The target was the copper chaperone PCu(A)C from Saccharobesus litoralis: MKNKETNLKSLFLYPLLKAFGCCLALVSSLAWANLTFENAHVRLLPPNVKNTAAFVSITNTGQEGICLVKAWGDKSQTVEFHDHIMQNDMMKMVHVPRVHIAAGETVTLQSGSLHLMLLNLTEKLKLGDSVTFTLEDDTEKRYTFSATVEKVQSSVSHGHKHHHH

The starting design was an 89-residue minibinder: SELKEKLEKALEIAKKLAEDEDEDEEKLEKIREELIELVEEILNEIFPDNIMVDKEMVKILEELEQYLDDEELKAAVREFIAFYREFKQ

This is the structural model for those sequences.
């Protein structure tokens, strides 16, 4: 009883399997850029108002959590993540230094919650303009998306002035 | 506070514009431009972080919104009022 051909084929398969594994690792590296952006828009405000907000749904399609720590835009000096707090009937907007998005999670930046603030606009925005954002995570990886300048109609803004005087 | 005083001034001007039908049109336009500039200054103060806005200031904003005739300013004031009210819940 002797299986010399089986041993020879096994010796051939190990180098081929290792080479195949290296190619898979390279493909995996190219495929791991893992945020998607939907419904991105910037609030249109009057031309001399220098600060505005942007809204977007961000989905982490990857296998690992992503922690966003920096933001920039092409139309303002500063972009920050902000949220709102209520303290003794006082509303305060606060800078949020970190936004964590778990694997498979969607985080929605929207009116009345977590959002992007554009501080000190460098040009006047018009309806339909495009604003490009860059986000950076805590491993220095960057993600880019574009948003459209729109009139934001919140269902909340139409309902509240009738009830609170 | 300085913000509350600006809000009260803006409301006073807006009421004068709504009630002063007999004034010279050039004079009314200059007063309207002053109101727009003041409201824009207020909006620039309330959208940065660290601005504390209380219930009384929101009431002034609600009344001011009723007197504004600039649709972009009305929309911006309305959006802020909506943010404040969502936090109360």
């Amino acid at each position: 009883m002797k299986n010399k051909e089986t041993n020879l084929k096994s010796l051939f398969l190990y180098p081929l399997l290792k080479a195949f594994g290296c190619c898979l690792a390279l493909v995996s590296s190219l495929a791991w850029a893992n945020l998607t952006f939907e419904n991105a828009h910037v609030r249109l405000l009057p031309p001399n108002v220098k600060n505005t907000a942007a809204f977007v749904s961000i989905t982490n399609t990857g296998q690992e959590g992503i922690c966003l720590v920096k933001a920039w835009g092409d139309k303002s000096q500063t972009v920050e993540f902000h949220d709102h707090i209520m303290q003794n009937d006082m509303m305060k907007m606060v800078h949020v230094p970190r936004v964590h998005i778990a694997a498979g999670e969607t985080v929605t930046l929207q009116s009345g919650s977590l959002h992007l603030m554009l501080l000190n606009l460098t040009e006047k925005l018009k309806l339909g303009d495009s604003v490009t954002f860059t986000l950076e995570d805590d491993t220095e990886k960057r993600y880019t998306f574009s948003a459209t300048v729109e009139k934001v109609q919140s269902s909340v803004s139409h309902g509240h002035k009738h009830h609170h005087h | 506070s300085e913000l509350k005083e600006k809000l009260e001034k803006a409301l006073e001007i807006a009421k004068k514009l709504a009630e002063d039908e007999d004034e010279d049109e050039e004079k009314l336009e200059k007063i309207r431009e002053e109101l727009i500039e003041l409201v824009e200054e207020i909006l620039n103060e309330i959208f940065p972080d660290n601005i504390m806005v209380d219930k009384e200031m929101v009431k002034i904003l609600e009344e001011l919104e009723q007197y504004l005739d600039d649709e972009e300013l009305k929309a911006a004031v309305r959006e802020f009022i909506a943010f404040y009210r969502e936090f109360k819940q």

The site comprised a methionine-rich strand surface around target His84, Met86, Met91 and Met93, bordered by Arg43 and by loops carrying Pro46 to Lys50, Asp89, Ser111 and Gly112. Binder helix 4 laid Phe80, Phe83, Tyr84 and Phe87 on this surface, helix 2 met the loop around target Asn48, and the binder loop after helix 2 paired with the backbone of target Met91 and Met93.

Structures and outcomes alike were computed rather than measured, each effect coming from a comparison of scores for predicted interfaces. Each design was made from, and compared with, the best one so far, called the template.

The first design changed binder phenylalanine 87 to tyrosine, at a helix 4 position lying against target His84, Ile85, Met86 and Met91. It was comparable to the template by the score and was not kept. The tyrosine could not be placed reliably, so the role of its added hydroxyl remained unknown.

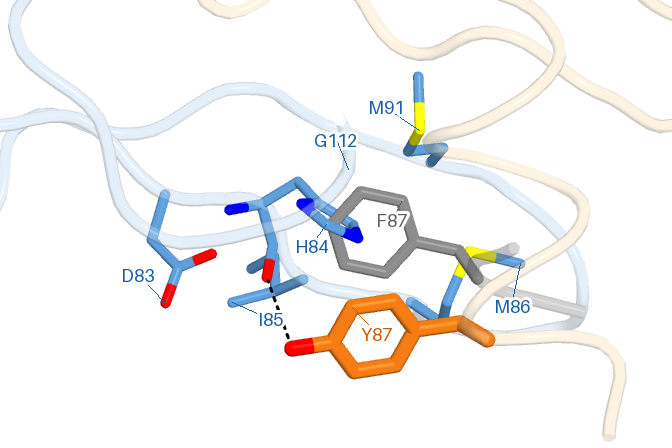
Phenylalanine 87 to tyrosine, with the old side chain in gray, the new one in orange, and target residues including His84, Met86 and Met91 in blue. Only one of the repeated predictions is pictured each time, with dashes for its possible hydrogen bonds; a bond that most other predictions lack is treated as absent in the text.

Glutamate 72 to phenylalanine was combined with glutamate 79 to tyrosine, both in helix 4. Glu72 had touched target Pro46, while Glu79 had formed a salt bridge with target Arg43 and a hydrogen bond with Ser111. The score was essentially unchanged, and the template stood. Phe72 lay against target Leu44 and Pro46, and Tyr79 against Arg43, Phe55 and Val152. This packing may have been offset by the lost polar bonds and by binder Phe83 and Phe87 leaving target Met91.

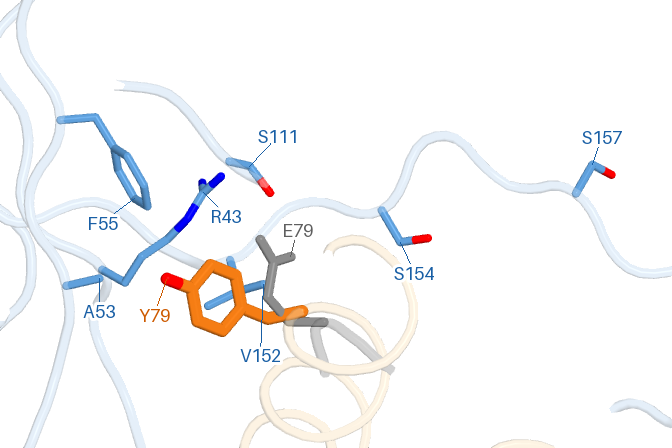
Glutamate 79 to tyrosine, with target Arg43, Phe55 and Val152.

Glutamate 79 to tyrosine recurred alongside glutamate 65 to lysine, at a helix 3 position without steady target contact. The design scored level with the template and was set aside. Lys65 remained free of the target, and Tyr79 rested on target Arg43, Phe55 and Ser111, suggesting that aromatic packing could roughly replace the salt bridge.

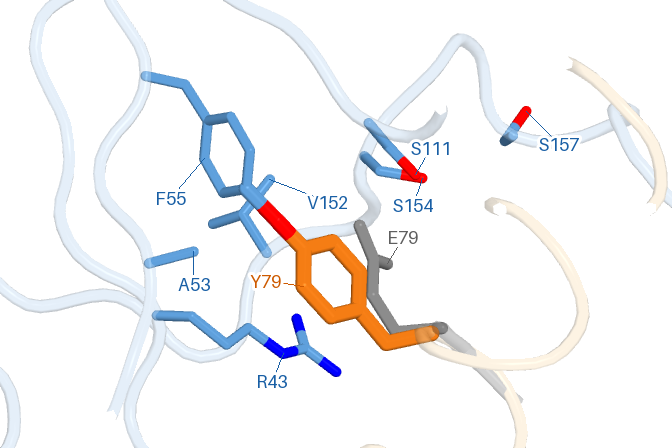
Glutamate 79 to tyrosine, with target Arg43, Phe55 and Ser111.

The next design paired glutamate 86 to lysine with phenylalanine 87 to leucine. Glu86 had only grazed target Ser111 and Gly112, beside the strand surface covered by Phe87. The score did not separate it from the template, and neither mutation was kept. Lys86 hydrogen-bonded to the backbone of target Ser111, while Leu87 retained target His84 and Met91 but lost Ile85 and Met86, so a gain and a loss may have cancelled.

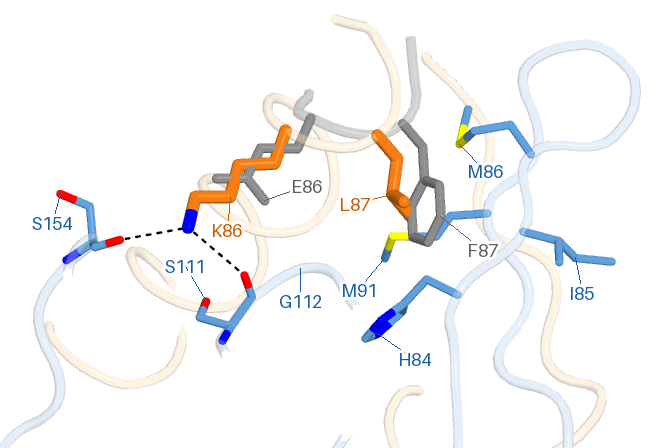
Phenylalanine 87 to leucine and glutamate 86 to lysine, with target His84, Met91 and Ser111.

Phenylalanine 87 to asparagine replaced the ring on target His84, Ile85, Met86 and Met91 with a small polar amide. The result was equivalent by the score, leaving the template in place. No dependable pose emerged for Asn87, although the outcome suggested that the ring was dispensable.

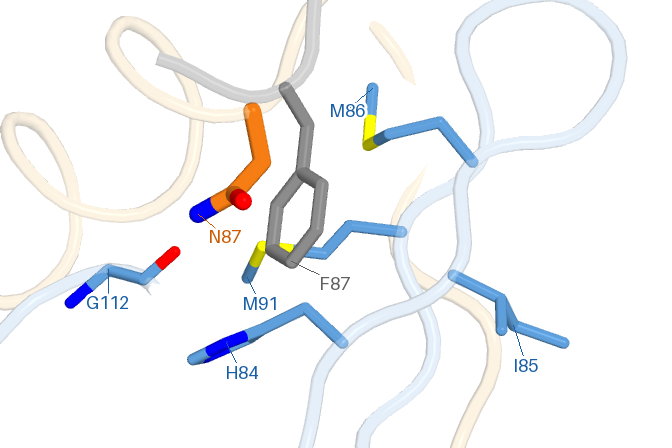
Phenylalanine 87 to asparagine, with target His84, Met86 and Met91.

Aspartate 49 to tyrosine, arginine 78 to histidine and glutamate 79 to asparagine were made together. Asp49, in the binder loop, had touched target His82, Met93 and Val94 near the like-charged Glu80. Binder Arg78 had no steady partner, and Glu79 had paired with target Arg43. The design was on a par with the template and was not retained. Tyr49 only brushed target Met93, His78 reached target Ser154 and Val156, and Asn79 hydrogen-bonded to target Arg43. New contacts and relief of repulsion possibly balanced the lost loop packing and salt bridge.

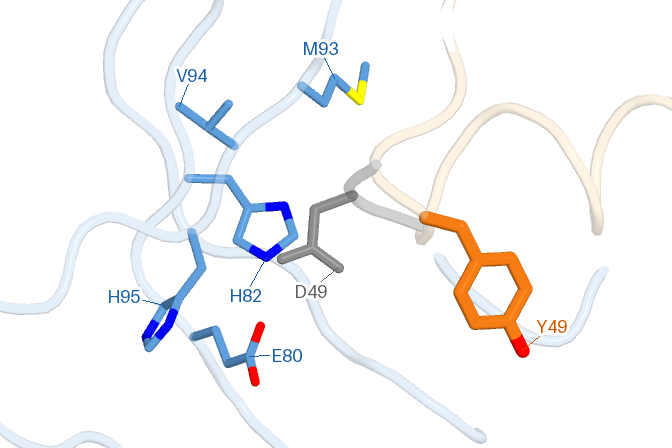
Aspartate 49 to tyrosine, with target Glu80, His82 and Met93.

In helix 2, glutamate 40 to phenylalanine accompanied asparagine 44 to aspartate. Glu40 had lain against target Pro46, Asn48 and Val49, hydrogen-bonding to Asn48, and Asn44 had bonded to the backbone of target Asn48 and Lys50. This design was inferior by the score and was discarded. Neither new residue could be located with confidence. Lost hydrogen bonds were a plausible cause, since a phenyl ring cannot replace them and aspartate lacks the amide donor of asparagine.

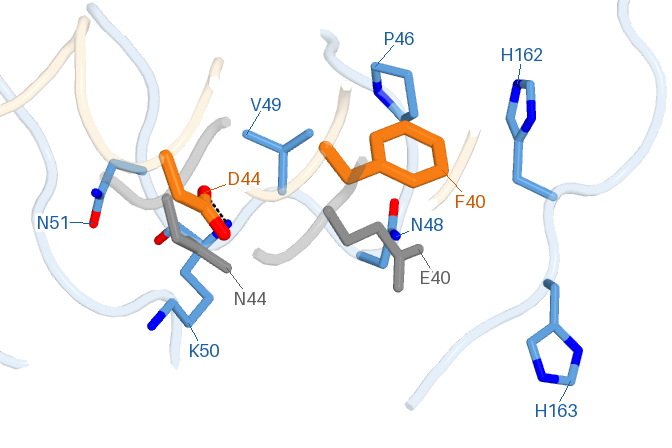
Asparagine 44 to aspartate and glutamate 40 to phenylalanine, with target Pro46, Asn48, Val49 and Lys50.

Another design combined glutamate 40 to aspartate, phenylalanine 47 to tryptophan and asparagine 50 to tyrosine. Glu40 had bonded to target Asn48, Phe47 had rested on target Met93 and Met117, and Asn50 had touched target Lys92 and paired with the Met93 backbone. By the score it was inferior, and the template stayed. The new side chains had uncertain positions, so shortened reach at 40 and crowding at 47 or 50 were only conjectures.

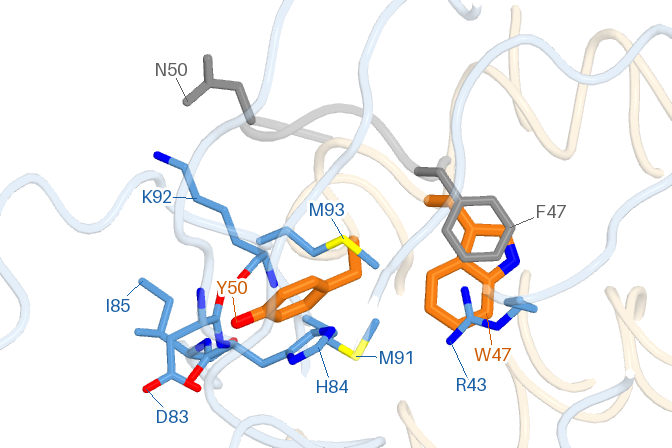
Phenylalanine 47 to tryptophan and asparagine 50 to tyrosine, laid onto the earlier design's pose, with target Met91, Lys92 and Met93.

Phenylalanine 83 to isoleucine altered a helix 4 residue contacting target His84, Met91, Ser111 and Gly112. The design was superior by the score and became the template. Ile83 kept these partners except Ser111, and binder Tyr84 lost contact with target Met86. The contacts alone did not explain the gain, though a compact branched side chain may have fitted more easily than the ring.

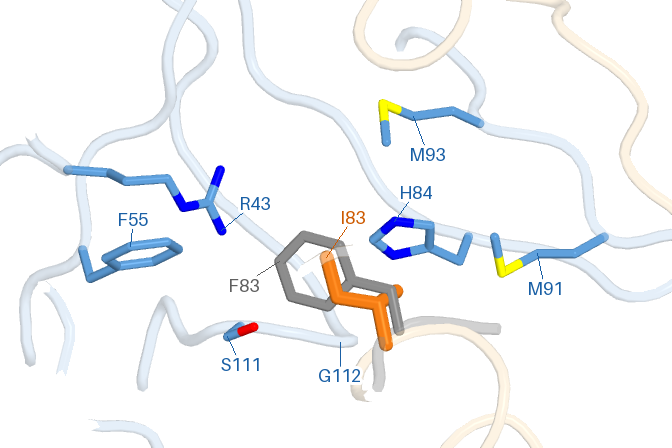
Phenylalanine 83 to isoleucine, with target His84, Met91, Ser111 and Gly112.

Glutamine 66 to glutamate added a charge to helix 3, at a position with no lasting target contact. The score was much the same, and the mutation was not adopted. Glu66 likewise found no partner, which probably accounted for its neutrality.

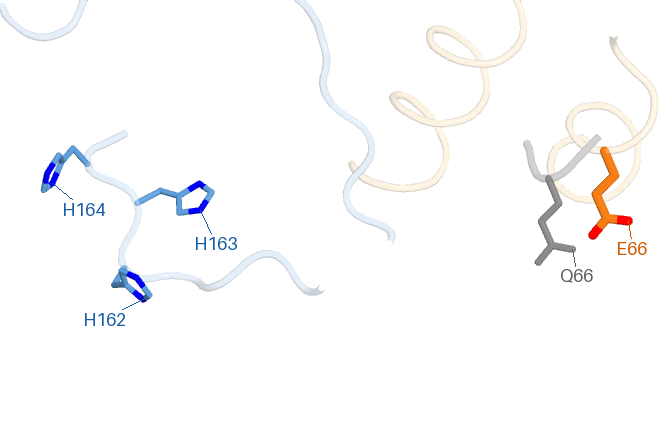
Glutamine 66 to glutamate, with target His162, His163 and His164.

Alanine 82 to phenylalanine enlarged a helix 4 residue that had just reached target Val156. The design matched the template by the score and did not replace it. The ring merely skimmed target Ser111 and Val156, apparently finding no pocket to fill.

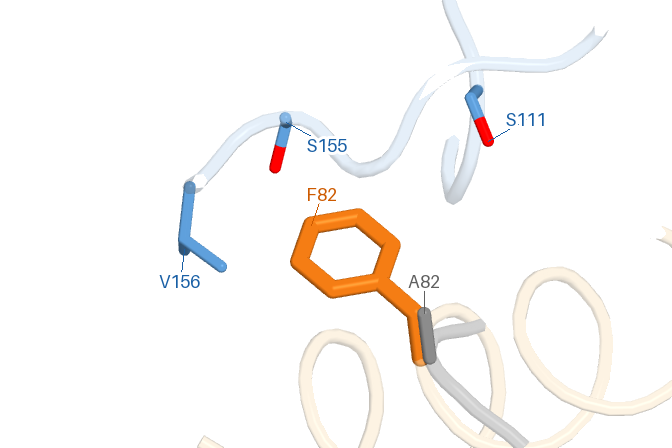
Alanine 82 to phenylalanine, with target Ser111, Ser155 and Val156.

Asparagine 50 to glycine was joined by phenylalanine 87 to valine. Asn50 had touched target Lys92 and bonded to the Met93 backbone, and Phe87 had covered target His84, Ile85, Met86 and Met91. The design was far superior by the score, and both mutations entered the template. Gly50 scarcely met target Met93, while Val87 sat against target His84, Met86, Met91 and Gly112. Binder Lys55 gained a backbone hydrogen bond and a salt bridge with target Asp89. The smaller residues may have let the binder settle toward that loop, but neither mutation could be credited alone.

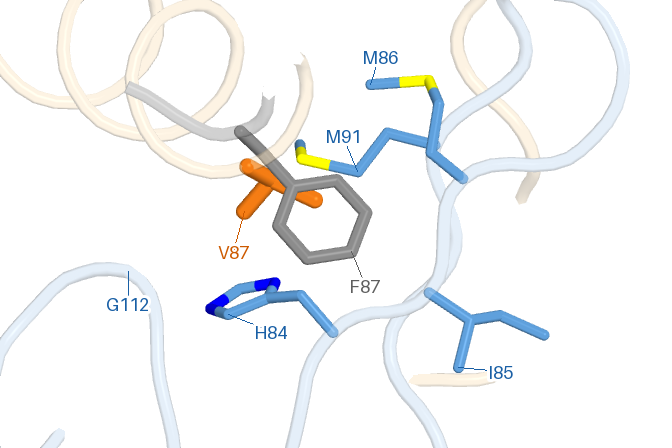
Phenylalanine 87 to valine, with target His84, Met86, Met91 and Gly112.

Glutamate 72 to arginine reversed the charge of a residue now in marginal contact with target Pro46 and Pro47. The outcome was neutral by the score, and the template was unchanged. Arg72 lay along both prolines and bonded to the backbone of target Leu45, but binder Glu79 lost its packing against target Arg43, perhaps cancelling the benefit.

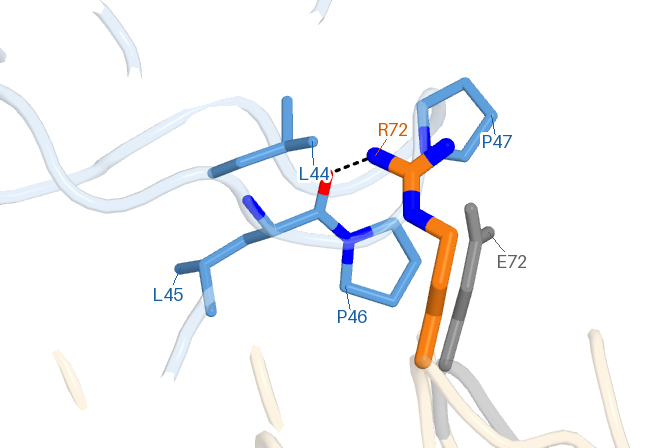
Glutamate 72 to arginine, with target Leu45, Pro46 and Pro47.

Helix 4 then received leucine 73 to phenylalanine, glutamate 79 to arginine and tyrosine 84 to arginine. Leu73 had touched target Pro46, Glu79 had paired with target Arg43, and Tyr84 had lain on target Met86, Asp89 and Met91. The design proved far inferior by the score and was dropped. Phe73 still met the proline, and Arg84 formed a salt bridge with target Asp89, but binder Lys88 lost its own bridge to that residue and Lys55 its backbone bond. Arg79 sat close to target Arg43. Repulsion there and disturbance around Asp89 were both plausible causes.

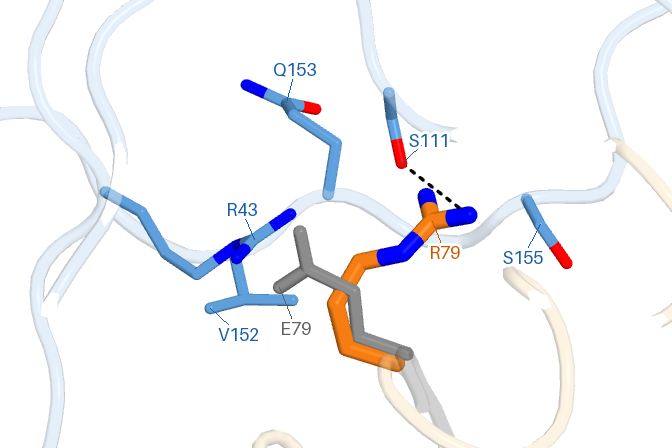
Glutamate 79 to arginine, with target Arg43, Ser111 and Val152.

Glutamate 19 to glycine, lysine 74 to arginine and glutamate 86 to lysine were introduced together. Glu19, in a loop, and Lys74, in helix 4, had lacked steady target contacts, while Glu86 had grazed target Gly112. The score rated this design superior, and all three were carried forward. Only Lys86 engaged the target, through a hydrogen bond to the Ser111 backbone, and binder Asp54 regained contact with target Met90. The bond may have helped, but it had brought no net gain alongside Leu87, and the other mutations could have contributed.

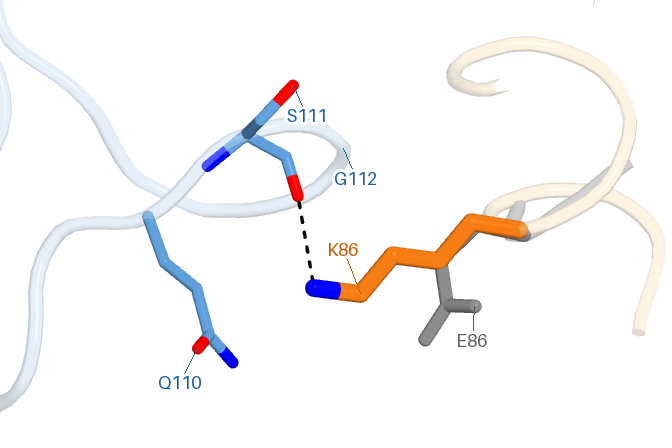
Glutamate 86 to lysine, with target Gln110, Ser111 and Gly112.

Alanine 18 to serine changed a helix 1 position away from the interface. The design was comparable by the score and was not kept. Ser18 made no steady target contact either, the likely reason it mattered so little.

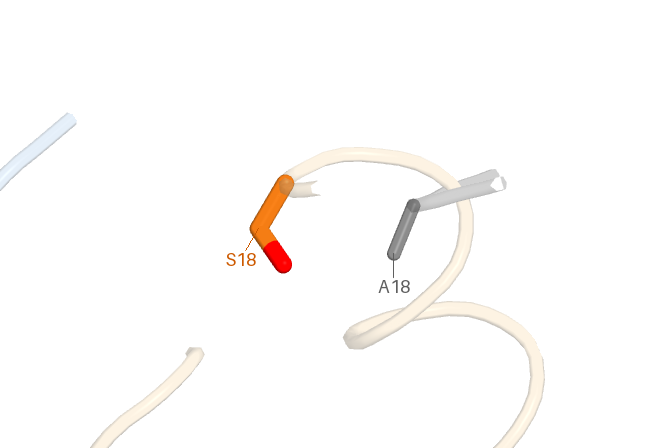
Alanine 18 to serine, with no target residue near enough to be drawn.

Lysine 86 to arginine was paired with valine 87 to isoleucine. Lys86 had bonded to the backbone of target Ser111, and Val87 had contacted target His84, Met86, Met91 and Gly112. By the score the design was far inferior, and it was rejected. Both new residues kept the same partners, so the contacts did not explain the loss. Size alone was a doubtful explanation, since residues of quite different bulk at 87 had scored alike in the starting design.

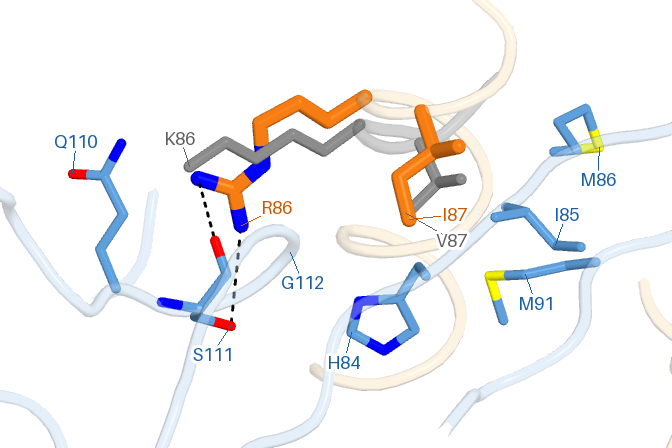
Valine 87 to isoleucine and lysine 86 to arginine, with target His84, Met86, Met91 and Ser111.

Aspartate 49 to proline was combined with glutamine 66 to glutamate. Asp49 had rested on target His82 and Met93 near Glu80, whereas binder Gln66 had no steady partner. The design was superior by the score and became the template. Pro49 preserved the packing without the like charge, and Glu66 remained unengaged. Because Glu66 alone had been neutral in an earlier template, proline was the likelier contributor. It may have stiffened the loop and eased repulsion while keeping the packing that tyrosine had lost.

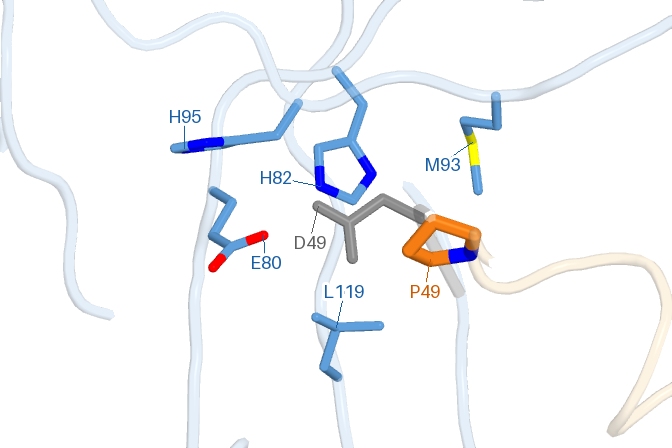
Aspartate 49 to proline, with target Glu80, His82 and Met93.

This design was the best overall, far superior to the start by the score, and its interface was predicted with confidence. It carried Gly19, Pro49, Gly50, Glu66, Arg74, Ile83, Lys86 and Val87 in the following sequence: SELKEKLEKALEIAKKLAGDEDEDEEKLEKIREELIELVEEILNEIFPPGIMVDKEMVKILEELEEYLDDEELRAAVREFIAIYRKVKQ

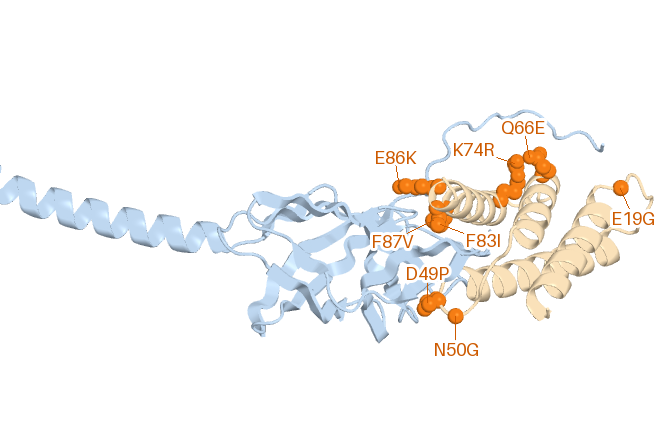
The whole final complex, with the target in pale blue, the binder in pale orange and the side chains that differ from the start as orange spheres.

The predictions favored a binder that covered target His84, Met86 and Met91 with a hydrophobic helix face, aromatic at Phe80 and Tyr84 but compact at Ile83 and Val87. Polar contacts surrounded this core: binder Lys55 and Lys88 paired with target Asp89, binder Glu79 with target Arg43, and binder Lys86 with the backbone of target Ser111. In the binder loop, the favored design had uncharged Pro49 and Gly50, with Val53 bonded to the backbone of target Met91. In helix 2, it kept Glu40 and Asn44 as hydrogen-bonding partners for the loop around target Asn48.

The predictions gave no reward for added bulk at binder positions 72 and 82. They disfavored designs that replaced Glu40 together with Asn44 or with larger residues at 47 and 50, that placed a positive charge beside target Arg43 while disturbing the bonds to Asp89, or that combined arginine at 86 with isoleucine at 87. Each of these cautions rested on mutations made together and applied most securely to the combination.